The target was a Gfo/Idh/MocA family oxidoreductase from Alphaproteobacteria.

Target sequence: MQDNIVRWGILGTGGIVGDFLDGASGSATGKVAAISARARARAWLASEFPGLDIYEGYDSLLSLPEVDAIYIATPHPFHAEWAIKAAQAGKHVLCEKPAGMNAAEVEAMIAAASYSGTFLGEAYMYRLHPITAFILDLLDAGKIGQLRMIRSSFGFAMPERNTQHRLFDPALGGGAILDVGGYPMSIARLLAGHAEGREGIEPVSIDGQLRRGPTGVDEIATATAIFSNGIIAQLSASITLGQDNVLQLVGTGGRLEVDAFWYGSGKQGGTAHIRFTPPEGQTELIPFTEERNVYSFQFEAANEAILAGRENFESPGMTHTDSLANARALDRWIAGARHVEPPLF

Starting minibinder sequence: PFRRIRHLMDGESQDGIRLMESLLEAYEEVPDEHRAAMDELLEALADPSKLDEFDRRNAALRERFRDSPEVARLLQAAEDVAELIRAIQARAQ

All structures and binding outcomes were computed predictions, and none came from measurement.

## Ile17Asn and Glu83Trp

In the starting binder, the first baseline, Ile17 on helix 2 lay against target Gly15 and Ile16, while Glu83 on helix 5 formed a salt bridge with target Arg161. The Ile17Asn/Glu83Trp mutant was predicted to be less able to bind and was set aside. Asn17 hydrogen-bonded to target Asp19, and Trp83 found no stable partner. Lost nonpolar packing, the lost salt bridge or both may have been responsible.

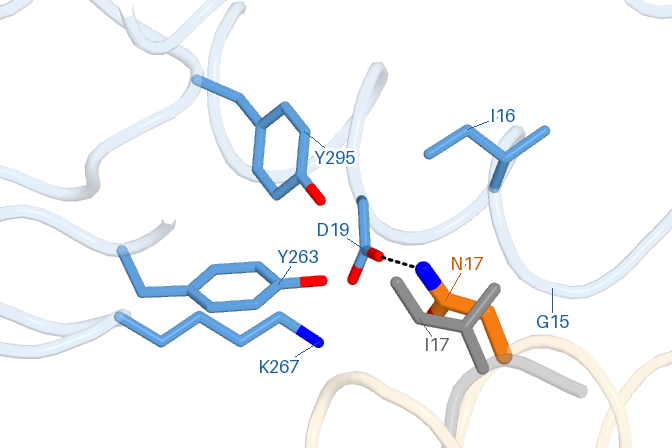
Ile17Asn near target Gly15, Ile16 and Asp19, with the old side chain gray, the new one orange and target residues blue. The close-ups each come from a single predicted structure, whose polar contacts are dashed; some don't hold up in repeat predictions, and the text doesn't count them.

## Arg35Ile and Asp80Met

Binder Arg35 on helix 3 sat near the like-charged target Arg40, and Asp80 on helix 5 paired with target Arg161 and hydrogen-bonded to Asn162. When Arg35Ile and Asp80Met were introduced, predicted binding weakened greatly, so neither was kept. Ile35 made no lasting contact, and Met80 rested on target Pro159. Losing the aspartate's polar bonds plausibly outweighed any relief of repulsion, although the substitutions were not separated.

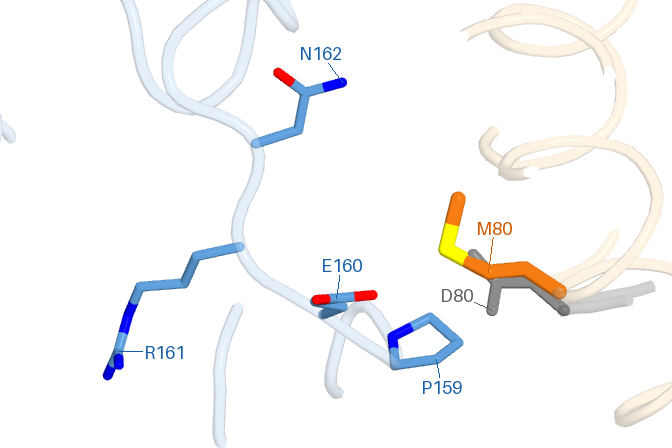
Asp80Met beside target Pro159, Arg161 and Asn162.

## Arg6Lys and His7Lys

On binder helix 1, Arg6 touched target Gly18 and formed salt bridges with Asp19 and Asp22, while His7 hydrogen-bonded to target Asp22. With Arg6Lys and His7Lys, the binder's modelled hold loosened sharply, and the baseline stood. Lys6 kept the Asp19 bridge but lay near the positive target Lys267, and Lys7 had no steady partner. Binder Phe2 and Arg3 also lost contact with target Glu48. Positive charge alone apparently could not replace the original pair's hydrogen-bonding geometry.

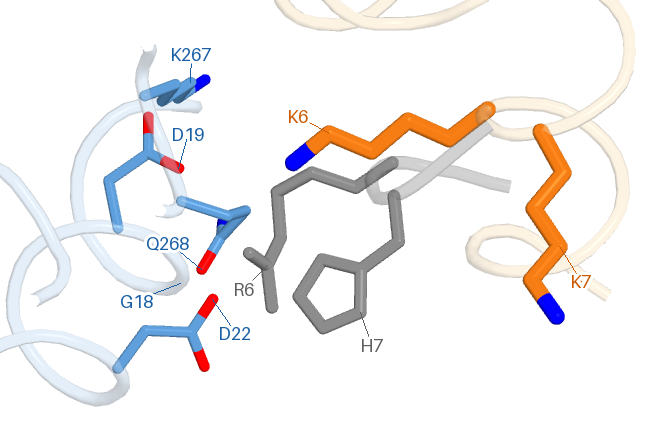
Arg6Lys and His7Lys with target Asp19, Asp22 and Lys267.

## Phe2Met and Ser13Gly

Binder Phe2 on helix 1 packed against target Trp44 and Glu48, with a backbone hydrogen bond to the latter, while Ser13 on helix 2 grazed target Tyr263. The Phe2Met/Ser13Gly mutant was expected to be far less able to bind and was dropped. Neither new residue held a contact, and binder Arg3, His7 and Asp10 also lost interactions. Removing the ring may have unseated helix 1, and the flexible glycine may have destabilized helix 2.

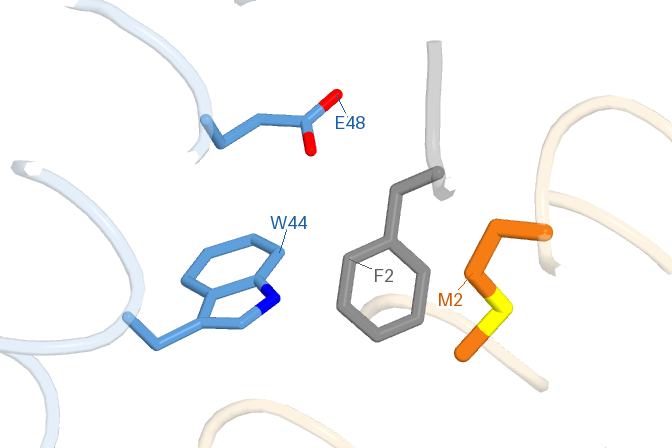
Phe2Met next to target Trp44 and Glu48.

## Phe2Lys and Leu24Phe

Binder Phe2 and Leu24, the latter on helix 2, both leaned on target Trp44. Once Phe2Lys and Leu24Phe were introduced, computed binding weakened greatly, and the pair was discarded. The mutant could not be placed reliably, so its contacts offered no explanation. A charge or extra bulk beside the tryptophan may have been unfavorable.

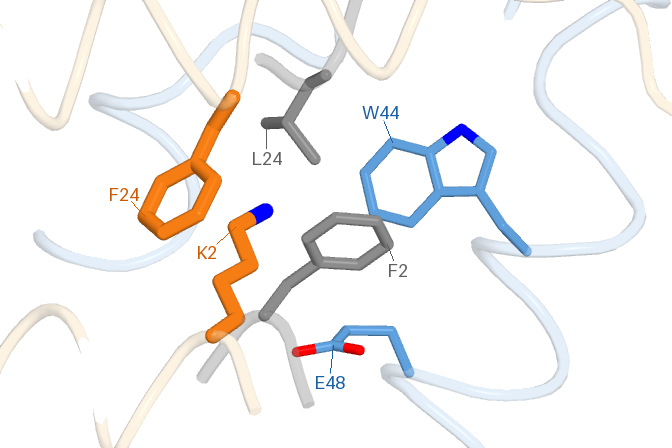
Phe2Lys and Leu24Phe with target Trp44 and Glu48.

## Arg18Tyr

Binder Arg18 on helix 2 contacted target Phe156, Met158 and Leu167 and formed a salt bridge with Asp179, but lay close to the target's positive Lys97 and Arg166. With Arg18Tyr, the predicted hold tightened, and this mutant became the baseline. Tyr18 kept the packing, added target His165 and hydrogen-bonded to Asp179. A neutral side chain probably helped by removing charge repulsion.

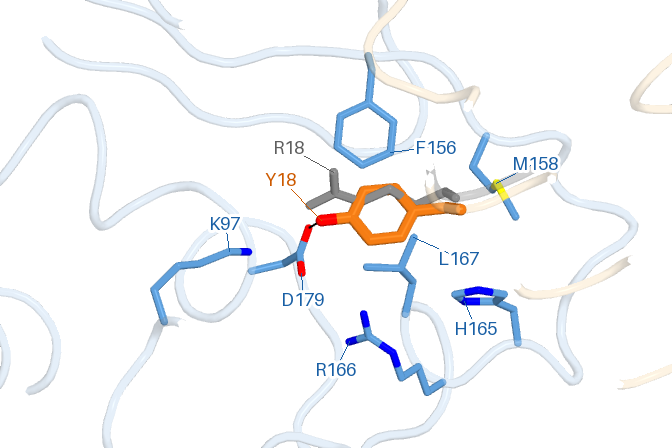
Arg18Tyr among target Lys97, Phe156, Met158, Arg166 and Asp179.

## Tyr18Asn and Ala72Gln

Binder Tyr18 touched target Phe156, Met158, His165, Leu167 and Asp179, whereas Ala72 on helix 5 had no regular target contact. The Tyr18Asn/Ala72Gln mutant was predicted to be better able to bind, and both substitutions entered the baseline. Asn18 touched only Phe156, and Gln72 remained unengaged. The contacts did not explain the gain, and neither substitution could be credited alone.

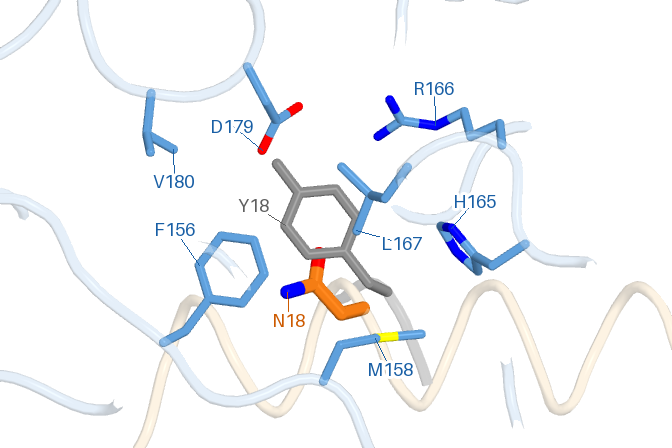
Tyr18Asn with target Phe156, Met158, His165 and Asp179.

## Glu21Asn

Binder Glu21 on helix 2 lay against target Gly15 and Arg166 and formed a salt bridge with the arginine. When Glu21Asn was introduced, modelled binding weakened greatly, so the glutamate stayed. Asn21 made only a hydrogen bond to the Gly15 backbone, and binder Ile17 and Glu28 lost contacts too. The salt bridge, which a neutral amide cannot make, likely helped position the helix.

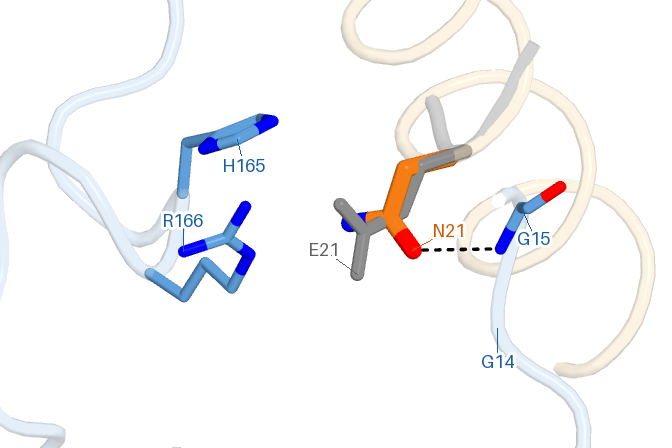
Glu21Asn near target Gly15 and Arg166.

## Phe2Glu

Binder Phe2 still rested on target Trp44 and Glu48. With Phe2Glu alone, the computed hold loosened, and the baseline was retained. Glu2 touched target Trp44 and Leu45, but the backbone hydrogen bonds from binder positions 2 and 3 to Glu48 disappeared. A carboxylate presumably suited this aromatic and acidic surface less well than a phenyl ring.

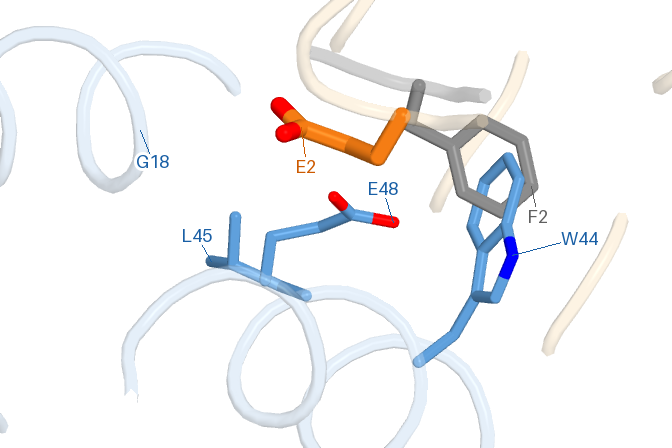
Phe2Glu beside target Trp44, Leu45 and Glu48.

## Glu28Asp

Binder Glu28 on helix 2 contacted target Arg40, Ala41 and Trp44, hydrogen-bonding to the last. The Glu28Asp mutant was expected to be about as able to bind as the baseline and was not adopted. The shorter Asp28 kept only the packing against Trp44, suggesting that the other contacts added little, at least while the charge was preserved.

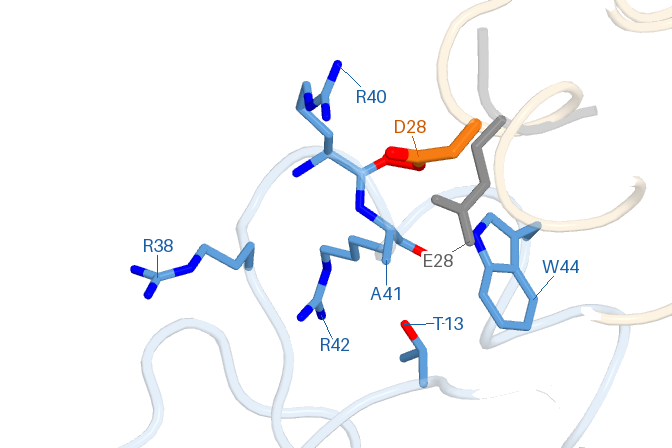
Glu28Asp with target Arg40, Ala41 and Trp44.

## Phe2Lys and Glu21Leu

Binder Phe2 met target Trp44 and Glu48, and binder Glu21 paired with target Arg166. On introduction of Phe2Lys and Glu21Leu, predicted binding weakened sharply, and neither was carried forward. No dependable binding arrangement emerged, leaving the new contacts unknown. The result was consistent with the single mutants at both positions, which suggested that the ring and the acid each mattered.

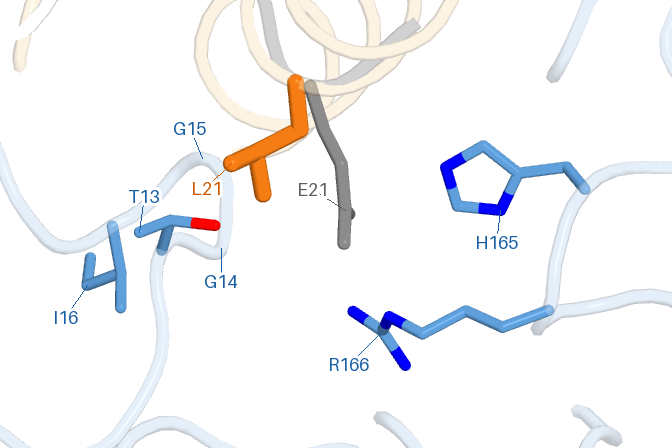
Glu21Leu, laid onto the baseline's pose, near target Gly15 and Arg166.

## Arg3Lys

Binder Arg3 on helix 1 made a salt bridge with target Asp22 and a backbone hydrogen bond to Glu48. With Arg3Lys, the modelled hold was essentially unchanged, and the arginine stayed. Lys3 kept only the backbone bond. The bridge seemed dispensable, perhaps because binder Arg6 and His7 also engaged Asp22.

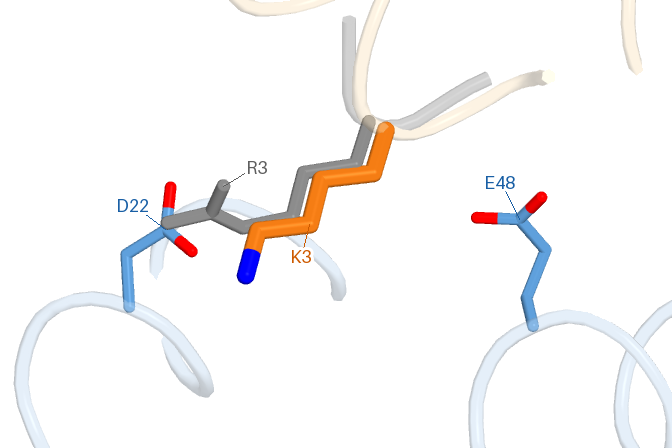
Arg3Lys alongside target Asp22 and Glu48.

## Ser22Gln

Binder Ser22 on helix 2 made glancing contact with target Met158, Asn162 and His165. The Ser22Gln mutant was predicted to bind about as well as the baseline, which remained in place. Gln22 packed against Asn162 and hydrogen-bonded to it. The cost of ordering and desolvating a longer polar side chain may have offset that gain.

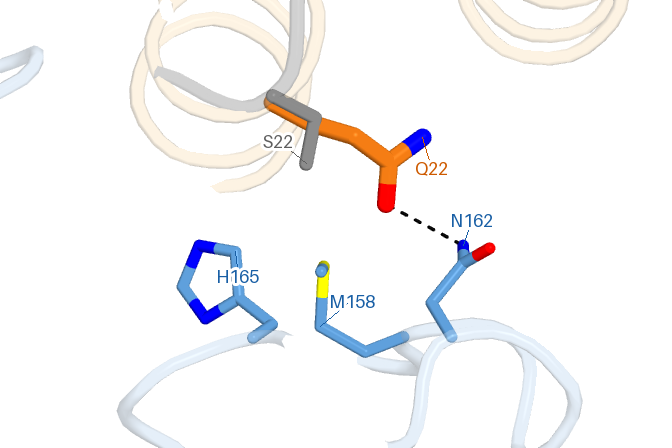
Ser22Gln near target Met158, Asn162 and His165.

## Ser13Pro

Binder Ser13, at the start of helix 2, by now rested against target Tyr263. When Ser13Pro was introduced, computed binding improved, and the substitution was kept. Pro13 packed against both Tyr263 and target Lys267. Proline is often tolerated in a helix's first turn, and here it probably added nonpolar contact while stiffening the backbone.

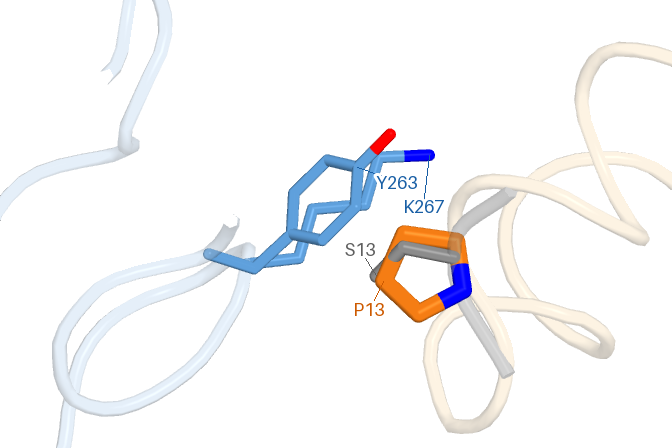
Ser13Pro with target Tyr263 and Lys267.

## Final design and target preferences

The best design differed from the start by Ser13Pro, Arg18Asn and Ala72Gln, and was predicted to bind far better.

Final sequence: PFRRIRHLMDGEPQDGINLMESLLEAYEEVPDEHRAAMDELLEALADPSKLDEFDRRNAALRERFRDSPEVQRLLQAAEDVAELIRAIQARAQ

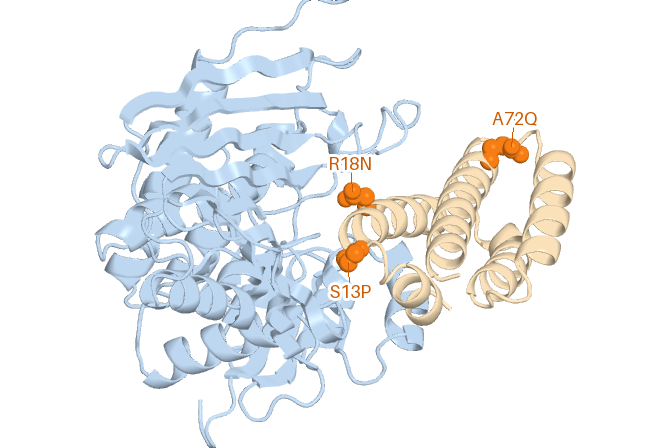
The final complex, with the target pale blue, the binder pale orange and side chains that differ from the start as orange spheres.

On binder helix 1, the predictions favored an aromatic Phe2 against target Trp44 and Glu48. On helix 2, they favored a rigid Pro13 against target Tyr263 and Lys267, a neutral residue at position 18 beside target Phe156, and an acidic Glu21 paired with target Arg166. Double mutants gave less direct support for keeping binder Arg6 and His7 at target Asp19 and Asp22, a nonpolar Ile17 over target Gly15 and Ile16, and acids at binder positions 80 and 83 near target Arg161.

The substitutions tried at binder positions 3, 22 and 28 made little predicted difference. The models disfavored a charge at position 2, arginine at position 18 near the target's Lys97 and Arg166, and loss of the acid at position 21.